# Mutating an antibody Fv against a staphylococcal beta flower protein

The target is a 4-fold beta flower domain-containing protein from Staphylococcus: MNFYDRNGNATAYTEDNTHVYLFNGKAVVYFQCNKVYGFNGSHLGWFENGCIRDLKGKCVMFSSKASGGPIKPIKNKAPGKNIKEDMPIKKNRKQVKIKNIYHIAWSRLSGIDFLLQGV

The starting Fv, with its heavy chain (HC) and light chain (LC) each numbered sequentially: VH: EVQLLESGGGLVQPGGSLRLSCAASGFTDNFPSSSWVRQAPGKGLEWVSSISGDGDTTYYADSVKGRFTISRDNSKNTLYLQMNSLRAEDTAVYYCARSLYRGGGGYISMAVWGQGTTVTVSS VL: QAVLTQPASLSASPGASASLTCTLRSGILVSRNDIYWYQQKPGSPPQYLLRYDPYLGKQQGSGVPSRFSGSKDASANAGILLISGLQSEDEADYYCMISHNNSYVFGGGTKLTVL

All structures and binding effects described here are predicted rather than measured.

## Trial 1: HC S99K and LC Y55H/N101E

HC S99K with LC Y55H/N101E is expected to lower affinity, so the starting design remains the parent sequence, on which mutations are made. Originally, HC S99 hydrogen-bonds to target D86, LC Y55 rests against target L22 and I112, and LC N101 grazes target K81 and N82. The variant cannot be placed reliably, and no single mutation can be blamed.

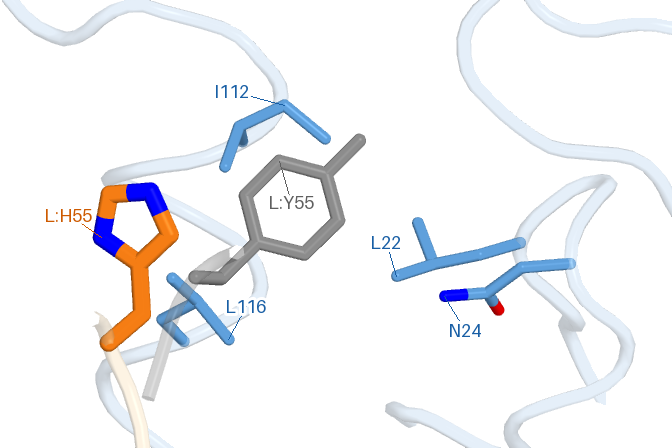
LC Y55H with target L22, N24, I112 and L116, showing the old side chain in gray, the new in orange and the target in blue. In every panel, a dashed line is a polar contact in that particular model; the text follows the consensus of the predictions, so the two can differ.

## Trial 2: HC S99W

Carrying HC S99W, the binder is predicted to bind worse than the parent sequence. The small CDR-H3 serine hydrogen-bonds to target D86, whereas the tryptophan variant has no dependable binding geometry. A bulky indole probably fits poorly where a hydroxyl meets the aspartate.

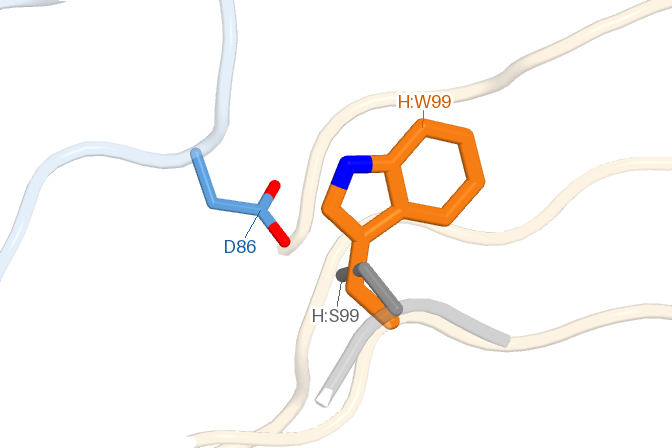
HC S99W near target D86, with the variant laid onto the parent's pose.

## Trial 3: HC G53S and LC Y104W

The variant with HC G53S and LC Y104W shows essentially no change in computed affinity and is not kept. Either residue at HC 53 only brushes target D86. In CDR-L3, tryptophan lies against target I83 as tyrosine does, suggesting that either aromatic ring can cover this hydrophobic side chain.

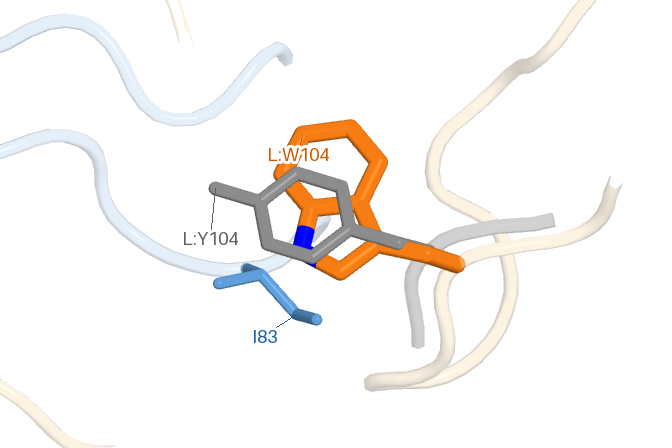
LC Y104W beside target I83.

## Trial 4: HC G53Y and LC N33Q/S99H

Introduced together, HC G53Y and LC N33Q/S99H are a predicted setback for binding. In the parent sequence, LC N33 hydrogen-bonds to target N82, while LC S99 nestles against N82, bonds to it through backbone and also bonds to the target I83 backbone. HC G53 skims target D86. All three replacements are larger, so crowding is plausible, but the new contacts are uncertain.

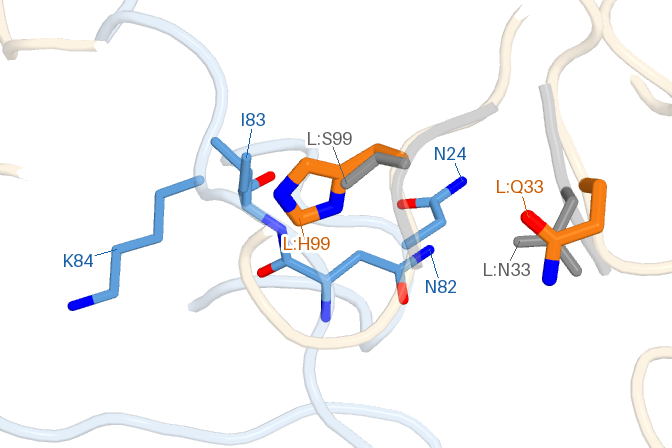
LC N33Q/S99H laid onto the parent's pose, with target N24, N82, I83 and K84.

## Trial 5: HC S33N and LC Y36D

HC S33N with LC Y36D improves on the parent sequence in modelled binding, and both are carried forward. In CDR-H1, asparagine keeps serine's hydrogen bonds to target D86, fits closely against it and also bonds to the target K84 backbone, as an amide's longer reach allows. LC Y36 only grazes target E85, and its replacement has no steady contact.

Elsewhere, HC Y101 meets target P88, and HC Y107 gains contact with target E85 and a bond to the D86 backbone, while LC N33 loses its bond to target N82. The trial does not separate the two mutations' contributions.

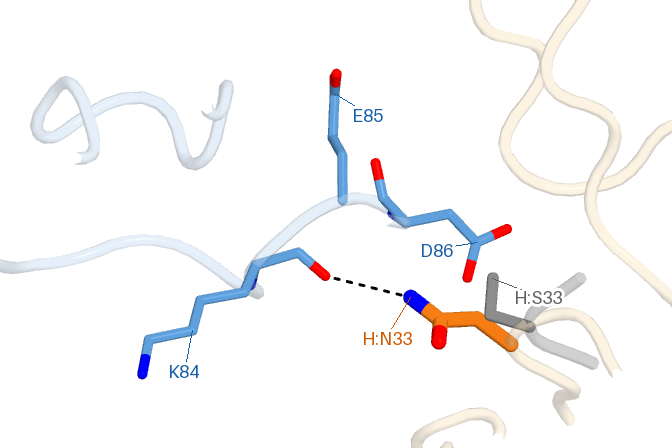
HC S33N with target K84, E85 and D86.

## Trial 6: HC P32L

Introducing HC P32L keeps predicted affinity about level, and the parent sequence stands. Leucine lies against target D86, which proline scarcely reaches, but neighboring HC N33 loses a hydrogen bond to that aspartate. The two effects may cancel.

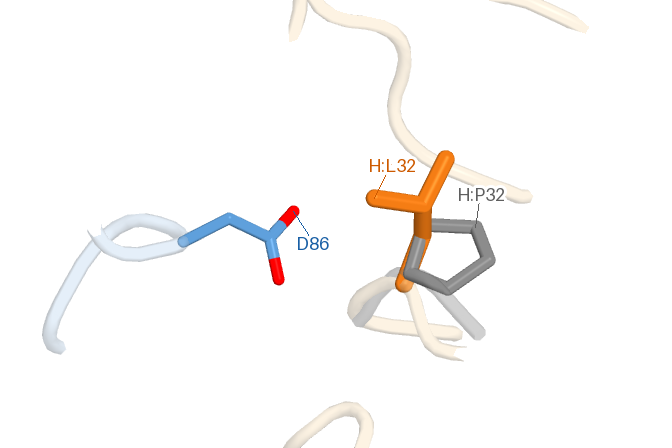
HC P32L beside target D86.

## Trial 7: HC N30T/N33S

HC N30T/N33S is expected to leave affinity intact and is not adopted. Neither residue at HC 30 holds a steady target contact. Serine at HC 33 retains the hydrogen bonds to target D86 but gives up the close fit and the bond to the target K84 backbone, at no evident cost in this combination.

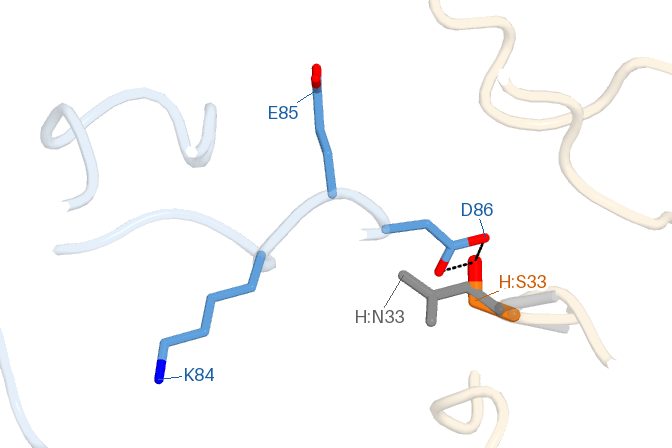
HC N33S with target K84, E85 and D86.

## Trial 8: HC P32K/Y59I/G104L

Carrying HC P32K/Y59I/G104L, the binder is predicted to bind far worse than the parent sequence. HC Y59 in CDR-H2 covers target I83 and hydrogen-bonds to the K84 backbone, while HC P32 and G104 lightly brush target D86 and V119, respectively. Losing the tyrosine's ring and hydroxyl could matter, as could altered loop shapes, but the variant yields no trustworthy geometry to distinguish these causes.

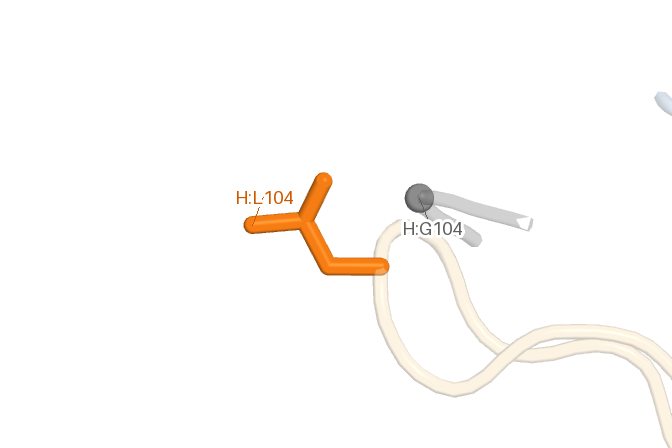
HC G104L laid onto the parent's pose, with no target residue near enough to draw.

## Trial 9: HC P32L and LC R32I/N102R

The variant with HC P32L and LC R32I/N102R shows a gain in computed affinity and becomes the parent sequence. HC 32 and LC 32 remain in marginal contact with target D86 and N24, respectively. LC 102 keeps its backbone-to-backbone hydrogen bond with target K81, which needs no particular side chain. HC Y101 and Y107 lose the contacts gained in trial 5, so the contacts do not explain the improvement.

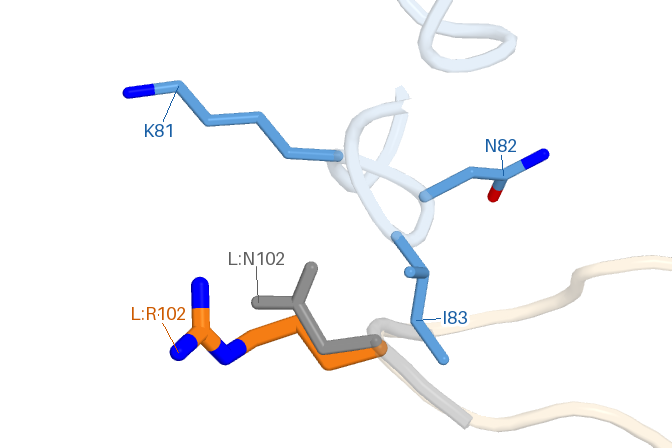
LC N102R with target K81, N82 and I83.

## Trial 10: HC Y107K and LC S99L/N101E

Introduced into this binder, HC Y107K and LC S99L/N101E are a large setback for predicted binding. Beforehand, HC Y107 lies against target D86, LC S99 engages target N82 and I83, and LC N101 makes a backbone hydrogen bond to N82. The variant's placement is unresolved. Losing the aromatic face or the small hydroxyl may contribute, as may the added glutamate.

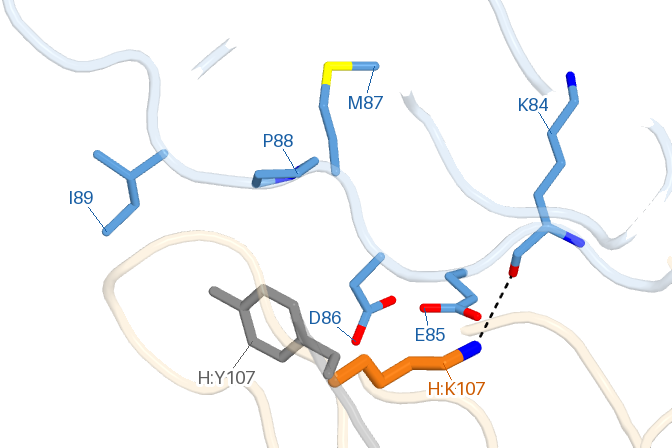
HC Y107K with target residues K84 through I89.

## Trial 11: HC N33S

HC N33S alone is a regression from the parent sequence in modelled binding. Serine again gives up the close fit to target D86 and the K84 backbone bond. This time HC Y59 also loses its bond to target K84, and LC N101 its bond to target N82. LC R102 gains a salt bridge with target E15 but approaches the like-charged K81. Given trial 7, asparagine's advantage appears to depend on the surrounding sequence.

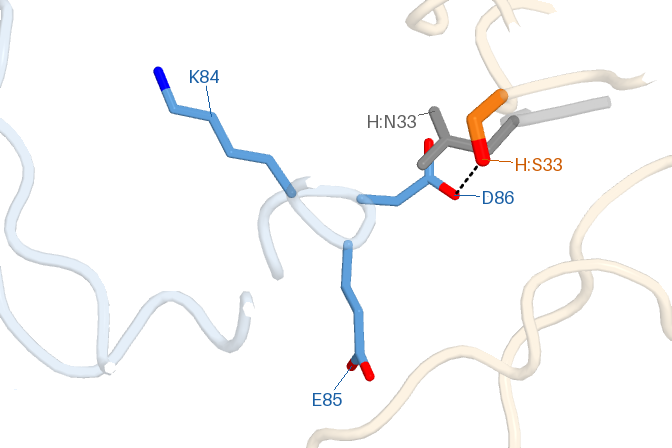
HC N33S beside target K84, E85 and D86.

## Trial 12: LC D34N

Introducing LC D34N raises predicted affinity, and the mutation joins the parent sequence. The CDR-L1 aspartate forms a salt bridge with target K26 but sits close to the negatively charged target E85. Asparagine, similar in size but neutral, gives up the bridge and hydrogen-bonds to E85. Turning repulsion into a bond probably outweighs the lost ion pair.

Elsewhere, HC G105 gains a backbone hydrogen bond to target K26 and LC I32 settles against target P79, while HC Y59 and LC N101 lose their bonds to target K84 and N82.

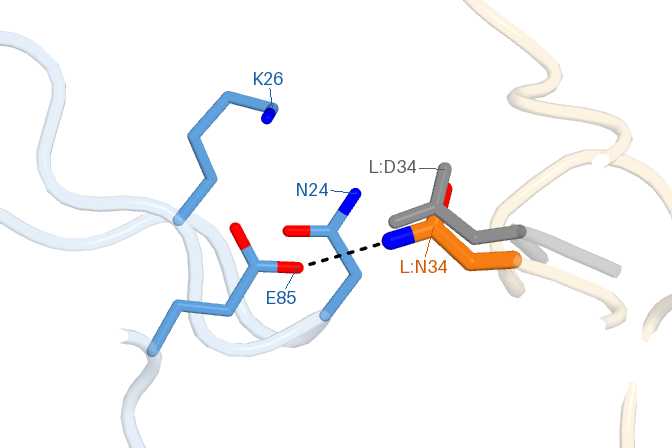
LC D34N with target N24, K26 and E85.

## Trial 13: HC F31K

HC F31K is expected to leave affinity about the same and is not kept. Both side chains hardly reach target D86, which may explain why such different chemistry is tolerated. HC G105 loses its bond to target K26 without apparent penalty.

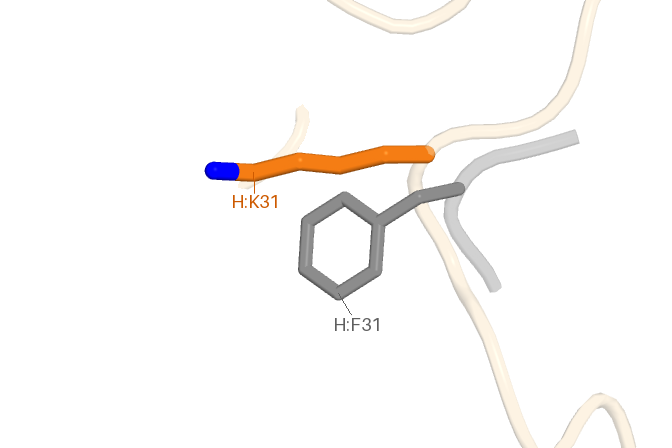
HC F31K, with no target residue close enough to show.

## Trial 14: HC I108V

Carrying HC I108V, the binder is predicted to bind like the parent sequence, which is retained. Neither side chain at this CDR-H3 position makes lasting target contact, so trimming one carbon presumably takes nothing from the interface.

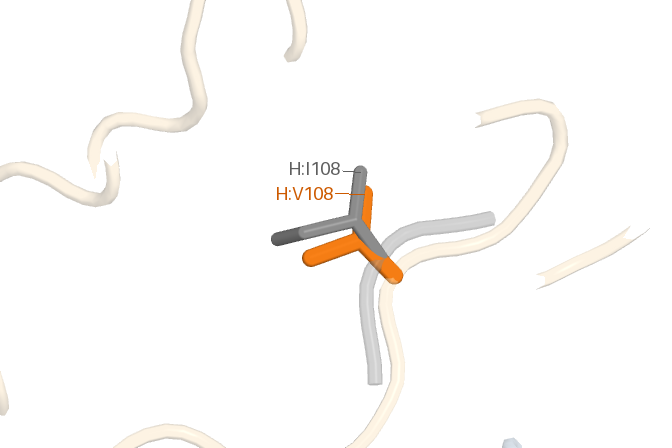
HC I108V, with no target residue within drawing range.

## Trial 15: LC Y55Q

Variant LC Y55Q shows a loss in computed affinity. The CDR-L2 tyrosine covers target L22, I112 and L116, whereas glutamine merely grazes L116. A flexible polar chain seems a poor substitute for a ring on this hydrophobic patch. LC I32 also leaves target P79, and HC N33 and LC N34 each lose a hydrogen bond, to target D86 and E85 respectively.

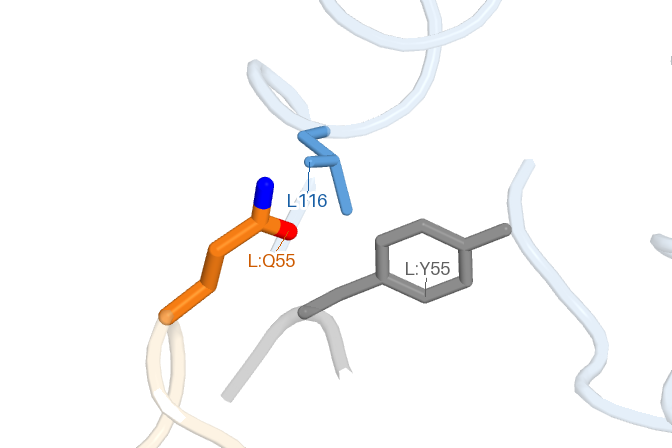
LC Y55Q near target L116, with the old binder laid onto the new pose.

## Trial 16: HC G105K

Introduced into this binder, HC G105K is a neutral change for predicted binding and is not adopted. Glycine's backbone hydrogen bond to target K26 gives way to a glancing contact. As in trial 13, that bond appears dispensable.

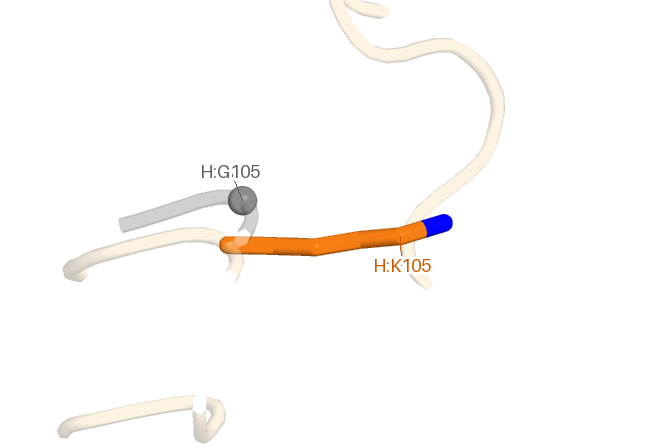
HC G105K, with no target residue near enough to show.

## The final design and what the target favors

The best design comes from trial 12 and carries HC P32L/S33N and LC R32I/D34N/Y36D/N102R: VH: EVQLLESGGGLVQPGGSLRLSCAASGFTDNFLNSSWVRQAPGKGLEWVSSISGDGDTTYYADSVKGRFTISRDNSKNTLYLQMNSLRAEDTAVYYCARSLYRGGGGYISMAVWGQGTTVTVSS VL: QAVLTQPASLSASPGASASLTCTLRSGILVSINNIDWYQQKPGSPPQYLLRYDPYLGKQQGSGVPSRFSGSKDASANAGILLISGLQSEDEADYYCMISHNRSYVFGGGTKLTVL

It is predicted to bind far better than the starting design, with moderate confidence in the modelled interface.

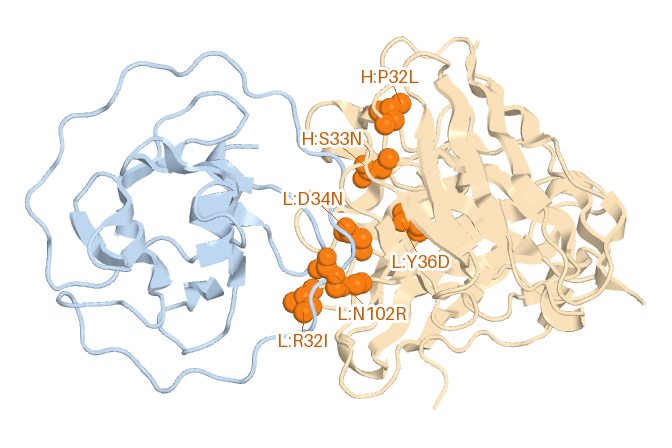
The final complex, with the target pale blue, the binder pale orange and side chains that differ from the start as orange spheres.

The predictions favor compact polar side chains along the target loop from K81 to D86. HC S99 and N33 hydrogen-bond to target D86, although the preference for asparagine at HC 33 depends on context. LC N33 and S99 engage target N82. Target E85 pairs with LC R51 and is better served by a neutral amide than an acid at LC 34.

Aromatic rings supply much of the remaining interface. HC W47, HC Y59 and LC Y104 surround target I83, with tryptophan also accepted at LC 104. HC Y107 lies against target D86, and LC Y55 covers the target's L22, I112 and L116 patch.

The predictions argue against bulk at HC 99 and against trading the LC 55 ring for glutamine. Replacing HC Y59, HC Y107 or LC S99 also looks risky, though each is tested only alongside other mutations. The substitutions tried at HC 31, 105 and 108 are tolerated but bring no predicted gain.